# Nanobody substitutions at the aromatic face of a Leptospira oxidoreductase

The nanobody covered a surface of short strands and loops on a Leptospira FAD-binding oxidoreductase, where exposed aromatic rings lay among lysines.

Target sequence, possibly a single domain: MTKFSKRAEIKNICKKNGSVIITFVSKNGPLNFLGGQYIILNSGLKTKDGKEIKRAYSIFSSDAQQEEFQICIQPVKGGIISNHIPNLAIGSELEFSGPWGKFFENPNWPKKGKFF

Starting nanobody: QVQLQESGGGSVQAGGSLTLSCAASGYTDDILSMGWFRQAPGKENEGVAAISVPSGSTTYADSVKGRFTISRDNAKDTVYLRMNSLKPEDTAIYYCASQVADEEKNTQYFYWGQGTQVTVSS

In silico complex, binder last:
Amino acid sequence: MTKFSKRAEIKNICKKNGSVIITFVSKNGPLNFLGGQYIILNSGLKTKDGKEIKRAYSIFSSDAQQEEFQICIQPVKGGIISNHIPNLAIGSELEFSGPWGKFFENPNWPKKGKFF
Amino acid sequence: QVQLQESGGGSVQAGGSLTLSCAASGYTDDILSMGWFRQAPGKENEGVAAISVPSGSTTYADSVKGRFTISRDNAKDTVYLRMNSLKPEDTAIYYCASQVADEEKNTQYFYWGQGTQVTVSS
Repeated sequence: MTKFSKRAEIKNICKKNGSVIITFVSKNGPLNFLGGQYIILNSGLKTKDGKEIKRAYSIFSSDAQQEEFQICIQPVKGGIISNHIPNLAIGSELEFSGPWGKFFENPNWPKKGKFF
Repeated sequence: QVQLQESGGGSVQAGGSLTLSCAASGYTDDILSMGWFRQAPGKENEGVAAISVPSGSTTYADSVKGRFTISRDNAKDTVYLRMNSLKPEDTAIYYCASQVADEEKNTQYFYWGQGTQVTVSS
């Protein structure tokens, strides 16, 4: 079953020079991301084995706005996910997780060197 | 759960090179990043280099920039740390580390390898 804790609603889809910029409204309150972070989006599609197909997208919009966020999709010829998500209707909800990233800057890394 | 196995440590003269590798196994589908920390005698752990799995972007500590290169095998869950122009101050135990998502709770787990010793003599 799905393992995603968050949902986002498609507010806008804008096509620009072969790219598709999708604006999402976070349904779980502010995202609280930093620049350079990314989310993992559940595409809504599955493999033959029934495994959910997920994609990582950098957060394209400024971190000054935390209730909404944008991703940029580059559709590729024959690409299933990159052509599926841009064709969803405004108001569609997708599951996602994040924000992720910032390996060294994550305050939760242990500072002591004993490892188990 | 993710297991990390380091290899490639050893002794080398100053100015020499070594390449460390770290193979991840187990539940690797949710790995967000892999990287290296090191601990020298009497010092705290410090971050050395990291690579984001989804994007491939890399980060380096200032002390190793231009000398160390992290890379990832596209076909395997293995990262490499190529260490050039080694200095005695690079002597440390090097630990592979990974950041793994719990997407249901929107939290993350941290996994560490056992460490591999790198010794750089004058």

All structures and binding effects below were predicted by computer, and none was measured at the bench. Numbering runs sequentially along each chain, not by an antibody scheme. Each variant was made by substituting nanobody residues in the template, the best design up to that point.

## 1. S55T

Ser55 in CDR2 had no stable contact with the target. S55T was annotated as a probable improvement in predicted binding and entered the template. The threonine packed against target Tyr38, perhaps helped by its extra methyl group.

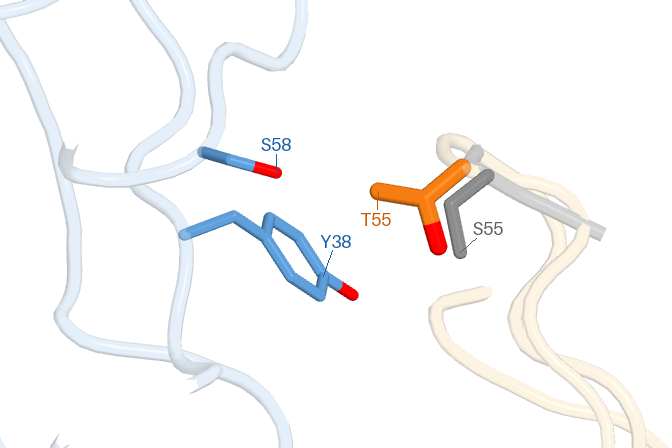
S55T beside target Tyr38 and Ser58, with the old side chain gray, the new one orange and target residues blue. Here and below, any dashes link polar atoms that lie close in one sampled model; only those that persist from model to model count as bonds in the text.

## 2. D30F and S52D

Asp30 in CDR1 formed a salt bridge with target Lys54, while Ser52 in CDR2 grazed target Tyr38. The bottom line was improved predicted binding, and both substitutions were kept.

In a shifted pose, Phe30 lay against target Ile40, Lys54, Arg55 and Ala56, and Asp52 met target Phe103 and Phe104. Broader packing may have outweighed the lost salt bridge, though neither substitution could be credited separately.

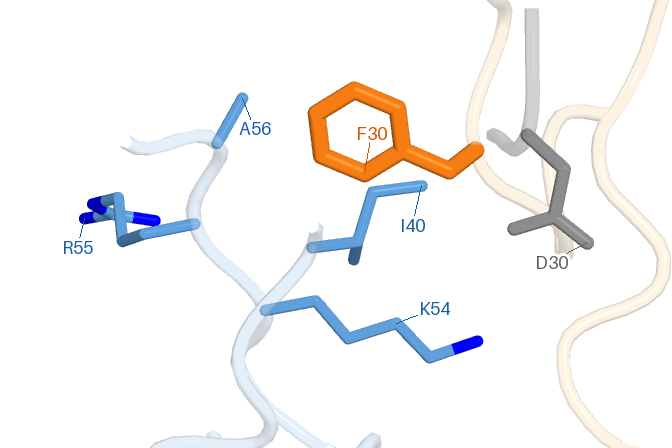
D30F with target Ile40, Lys54, Arg55 and Ala56.

## 3. D102P and F110I

In CDR3, Asp102 brushed target Trp100 and Phe110 rested on target Pro110. Relative to the template, the pair made the predicted interaction far weaker. No reliable pose emerged. Proline may have distorted the loop, or the lost ring may have mattered.

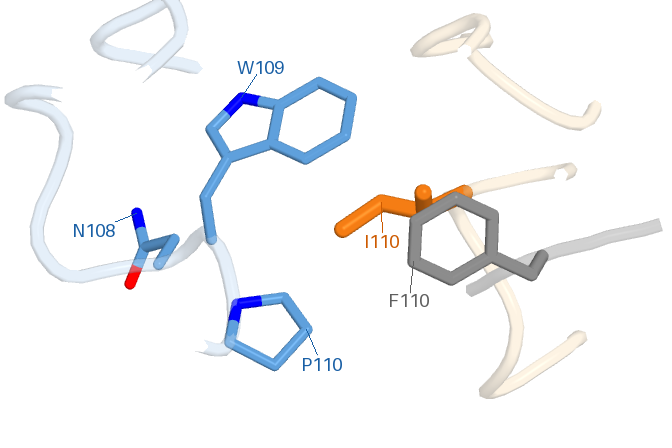
F110I near target Asn108, Trp109 and Pro110.

## 4. P54R

Pro54 in CDR2 sat against target Tyr38 and Ala56. Of the two, template and variant, the better predicted binder was the template by far. The variant could not be placed with confidence. A flexible, charged side chain may have suited this nonpolar spot poorly.

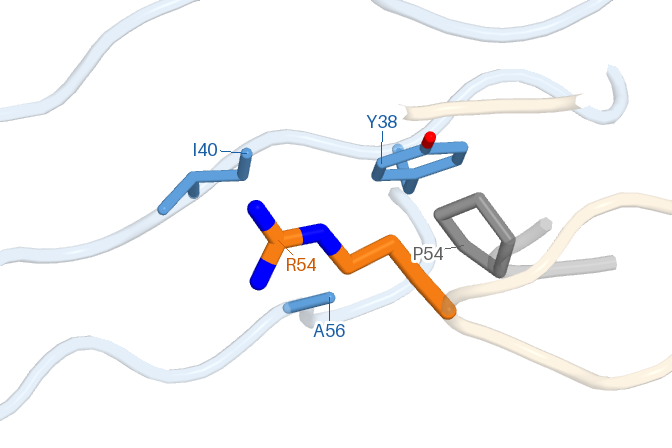
P54R near target Tyr38, Ile40 and Ala56.

## 5. I51N and N106D

Ile51 in CDR2 just reached target Phe104. Asn106 in CDR3 hydrogen-bonded to target Ser5 and the Gly98 backbone, and also touched target Trp100. The pair seemed to diminish predicted affinity sharply, leaving no trustworthy pose. Aspartate lacks asparagine's side-chain hydrogen-bond donor, but a polar residue at 51 could also have unsettled the nanobody.

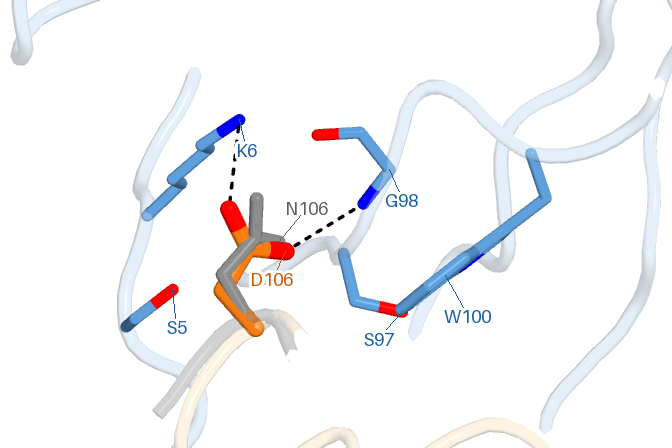
N106D with target Ser5, Gly98 and Trp100.

## 6. G35N and E104S

Gly35 in CDR1 made no lasting target contact. Glu104 in CDR3 lay against target Lys3, their backbones hydrogen-bonded. Judged against the template, the variant's modelled hold was far firmer, and it became the new template.

Asn35 only grazed target Trp109, and Ser104 skimmed target Thr2 through Ser5. Some contacts elsewhere disappeared, so the interface did not explain the gain or show which substitution supplied it.

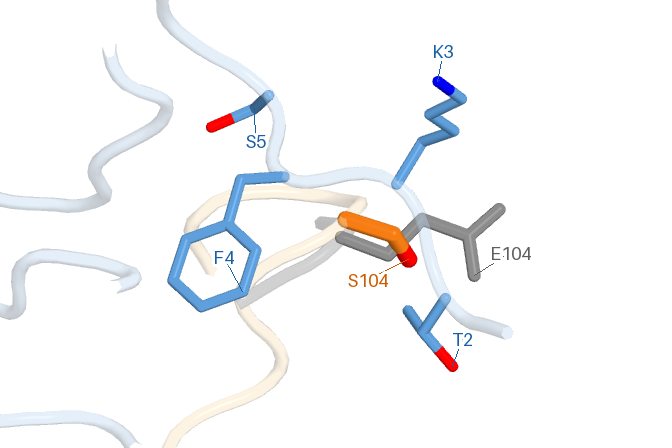
E104S beside target Thr2, Lys3, Phe4 and Ser5.

## 7. E103R

Glu103 in CDR3 formed a salt bridge with target Lys54, hydrogen-bonded through its backbone to target Ser5, and touched target Phe4 and Ser97. The prediction marked E103R as probably a much worse binder. It had no dependable pose, plausibly because charge reversal turned attraction to the lysine into repulsion.

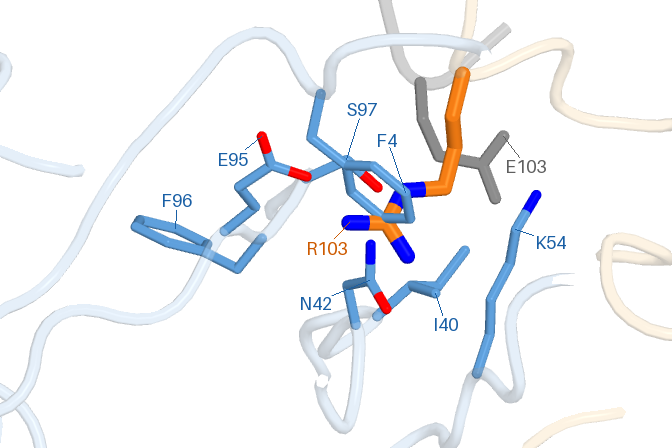
E103R laid onto the template's pose, near target Phe4, Lys54 and Ser97.

## 8. T55D and Q99L

Thr55 in CDR2 leaned on target Tyr38, and Gln99 in CDR3 on target Phe103 and Trp109. The bottom line was poorer predicted binding. The pose moved, with Asp55 hydrogen-bonding to target Ser58 and Leu99 meeting target Gly101. Both positions gave up aromatic partners, which the new contacts apparently failed to replace.

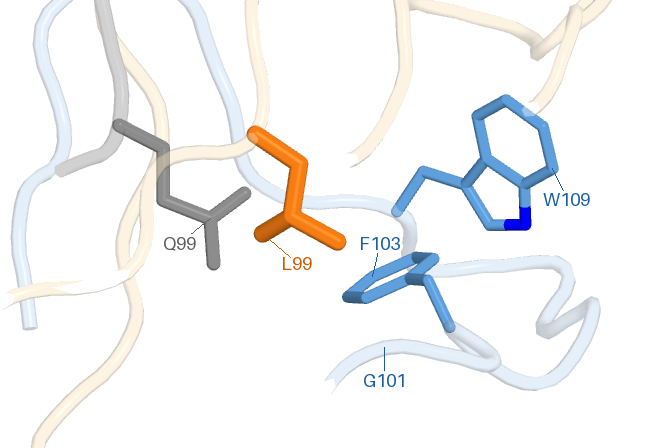
Q99L with target Gly101, Phe103 and Trp109.

## 9. Q99L

Here Gln99, the partner of target Phe103 and Trp109, was replaced alone. Relative to the template, Q99L made the computed interaction far weaker. Leucine again settled on target Gly101, and in the shifted pose binder Phe30 lost target Ala56 while binder Leu32 lost target Phe103. Glutamine's longer, flat-ended side chain may fit these rings better.

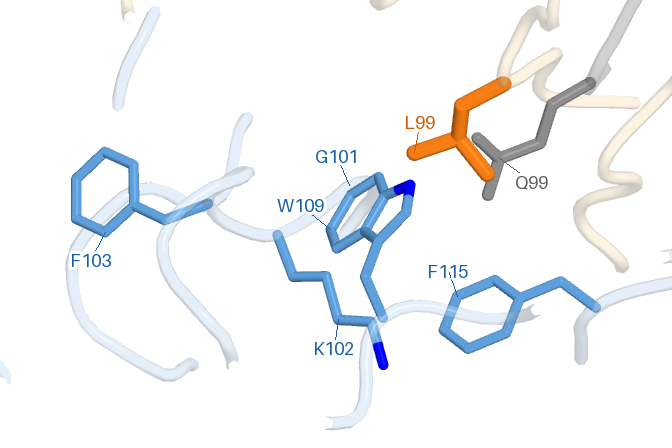
Q99L near target Gly101, Lys102, Phe103 and Trp109.

## 10. T55D and F110Y

Thr55 contacted target Tyr38, and Phe110 in CDR3 now rested on target Trp109. Between template and variant, the template was the better predicted binder. Asp55 again bonded to target Ser58 in a displaced pose, while Tyr110 hardly reached target Lys111 and Lys114. Lost aromatic packing at either position could account for the decline.

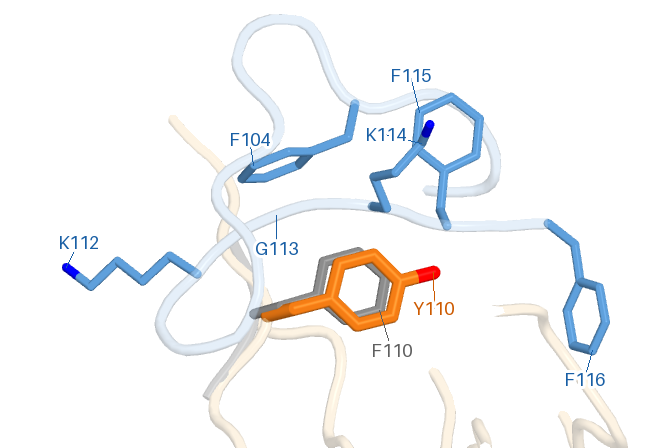
F110Y, with the old binder laid onto the new pose, near target Lys112, Lys114 and Phe115.

## 11. Y27L and P54L

Tyr27 in CDR1 brushed target Lys51, and Pro54 sat on target Tyr38 and Ala56. Together the substitutions seemed to diminish modelled affinity greatly. Leu27 had no stable target contact, while Leu54 kept proline's partners. These small contact changes did not explain so large a loss.

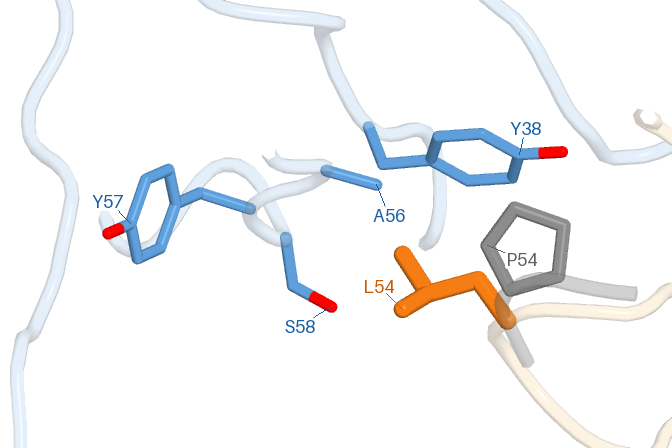
P54L beside target Tyr38 and Ala56.

## 12. L32I and S104T

Leu32 in CDR1 nestled among target Tyr38, Trp100 and Phe103, while Ser104 skimmed the target's N-terminal segment. Judged against the template, the variant's predicted hold was far looser.

Both new residues kept similar partners, but the pose shifted and binder Asp52 lost target Phe104. Branching next to the backbone, which both substitutions introduced, may have altered the fit.

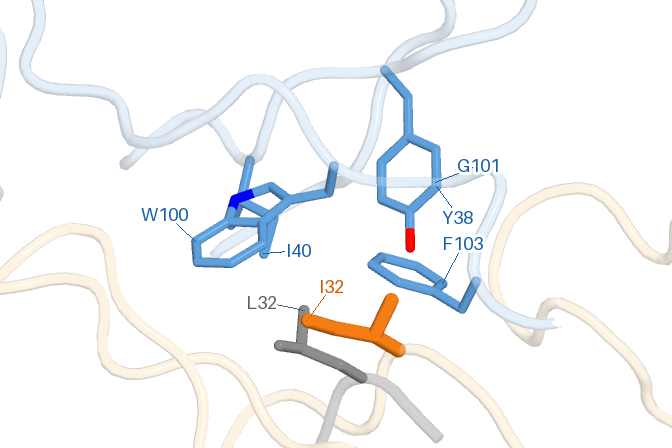
L32I among target Tyr38, Trp100 and Phe103.

## 13. D52S and S104E

Both substitutions restored starting residues. Asp52 hydrogen-bonded to target Tyr38 and lay against target Phe103 and Phe104, whereas Ser104 made only glancing contacts. The variant was annotated as probably a far worse binder in the prediction, with no reliable pose. This suggested that at least one of Asp52 and Ser104 mattered in this template.

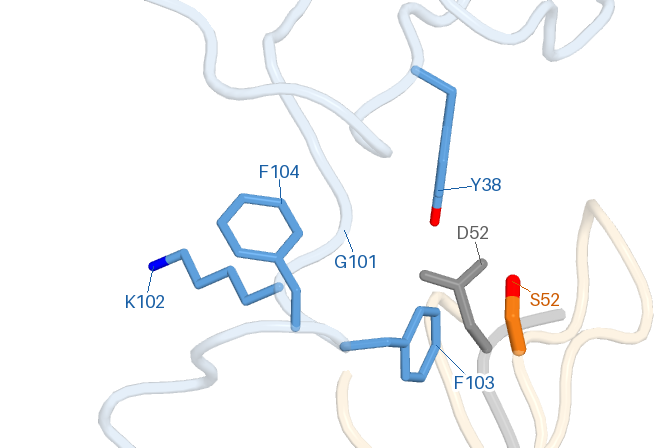
D52S with target Tyr38, Phe103 and Phe104.

## 14. I51F

Ile51 in CDR2 had only marginal contact with target Phe104. The bottom line on I51F was much poorer predicted binding. Phe51 found no steady partner, and neighbouring Asp52 lost its hydrogen bond to target Tyr38 and its packing against target Phe104. Isoleucine may therefore help indirectly, by positioning CDR2.

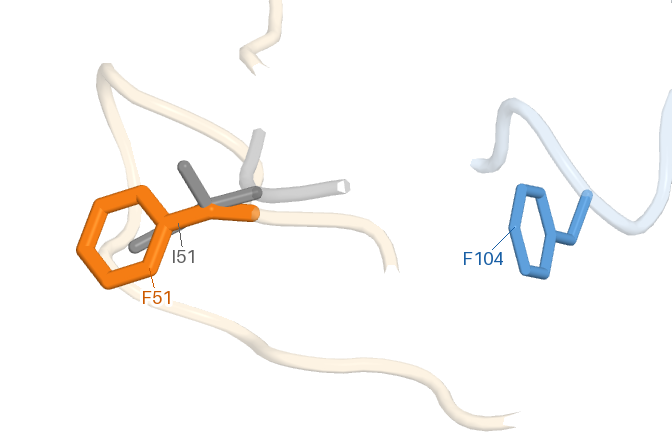
I51F near target Phe104.

## 15. S104P and F110Y

In CDR3, Ser104 brushed target Thr2 through Ser5, and Phe110 lay on target Trp109. Relative to the template, the pair made the modelled interaction weaker. The proline remained in light contact and Tyr110 packed against target Trp109 and Pro110, but binder Asp52 lost its hydrogen bond to target Tyr38. That loss may have contributed, though neither substitution was isolated.

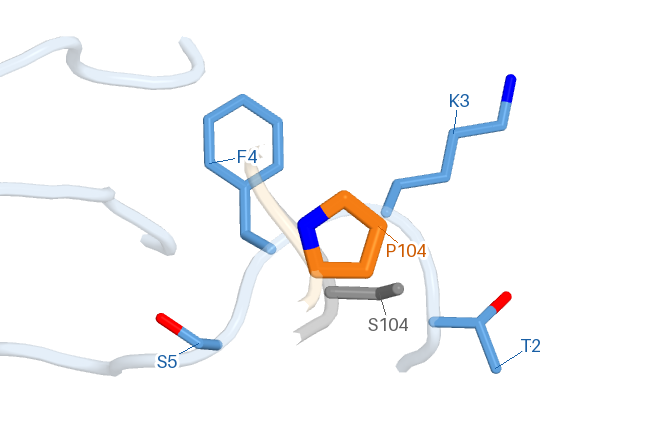
S104P beside target Lys3, Phe4 and Ser5.

## 16. P54F

Pro54 still contacted target Tyr38 and Ala56. Of template and variant, neither was the clearly better predicted binder, so proline stayed. Phe54 kept both partners and added target Tyr57, while binder Phe30 lost target Lys54 and binder Asn106 lost its bond to target Ser5. Gains and losses may have cancelled. Size alone evidently did not govern this position.

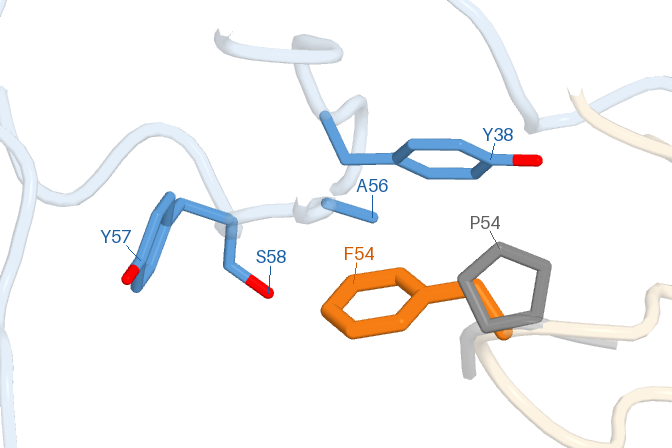
P54F with target Tyr38, Ala56 and Tyr57.

## 17. L32G

Leu32 in CDR1 packed among target Tyr38, Trp100 and Phe103. L32G seemed to diminish computed affinity severely. Glycine scarcely reached target Tyr38, the pose moved, and binder Asp52 lost its bond to that tyrosine. Removing the side chain probably left a gap in the aromatic cluster.

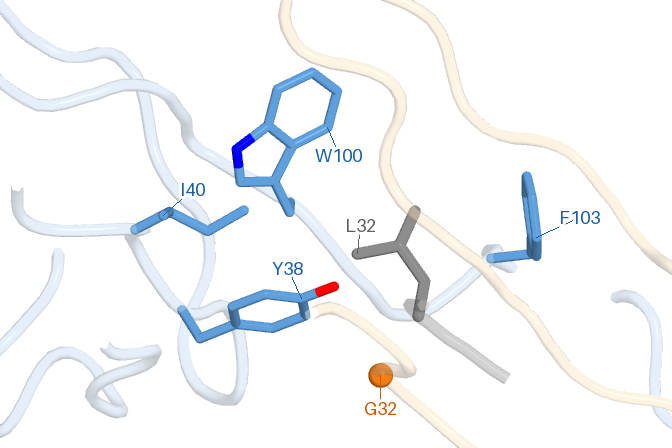
L32G among target Tyr38, Trp100 and Phe103.

## 18. N106M

Asn106 in CDR3 hydrogen-bonded to target Ser5 and the Gly98 backbone. Judged against the template, the variant's expected hold was far looser. Methionine lay against target Ser97, Gly98 and Trp100 without those bonds, and binder Asp52 lost its bond to target Tyr38. Nonpolar packing apparently could not replace the amide.

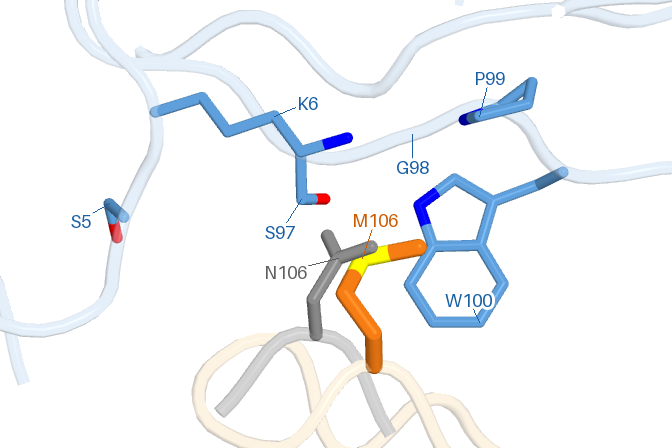
N106M with target Ser5, Ser97, Gly98 and Trp100.

## What the target wants from a binder

The best design was variant 6, carrying D30F, G35N, S52D, S55T and E104S. It was predicted to bind far better than the start, with a moderately confident interface.

Final sequence: QVQLQESGGGSVQAGGSLTLSCAASGYTDFILSMNWFRQAPGKENEGVAAIDVPTGSTTYADSVKGRFTISRDNAKDTVYLRMNSLKPEDTAIYYCASQVADESKNTQYFYWGQGTQVTVSS

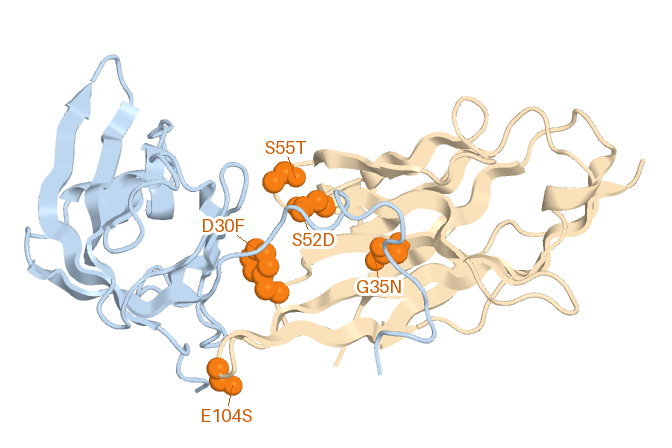
The final complex, with the target pale blue, the binder pale orange and side chains that differ from the start as orange spheres.

The predictions favored close packing over target Tyr38, Trp100, Phe103, Phe104 and Trp109. On the binder, this meant leucine at 32, threonine at 55 and glutamine at 99, with Ile51 probably supporting CDR2. They also favored polar anchors in CDR3: an acid at 103 facing target Lys54, and an amide at 106 bonding to target Ser5 and Gly98. Binder Phe30 with Asp52, and Asn35 with Ser104, were favored as pairs. Position 54 accepted a ring, either proline or phenylalanine.

The predictions argued against arginine at binder positions 54 or 103, glycine at 32, phenylalanine at 51, and hydrophobic replacements for the amides at 99 and 106. Variants that altered binder Phe110 also fared worse, though each carried a second substitution. New contacts seldom paid off when they came at the expense of the existing fit around target Tyr38 and Phe103.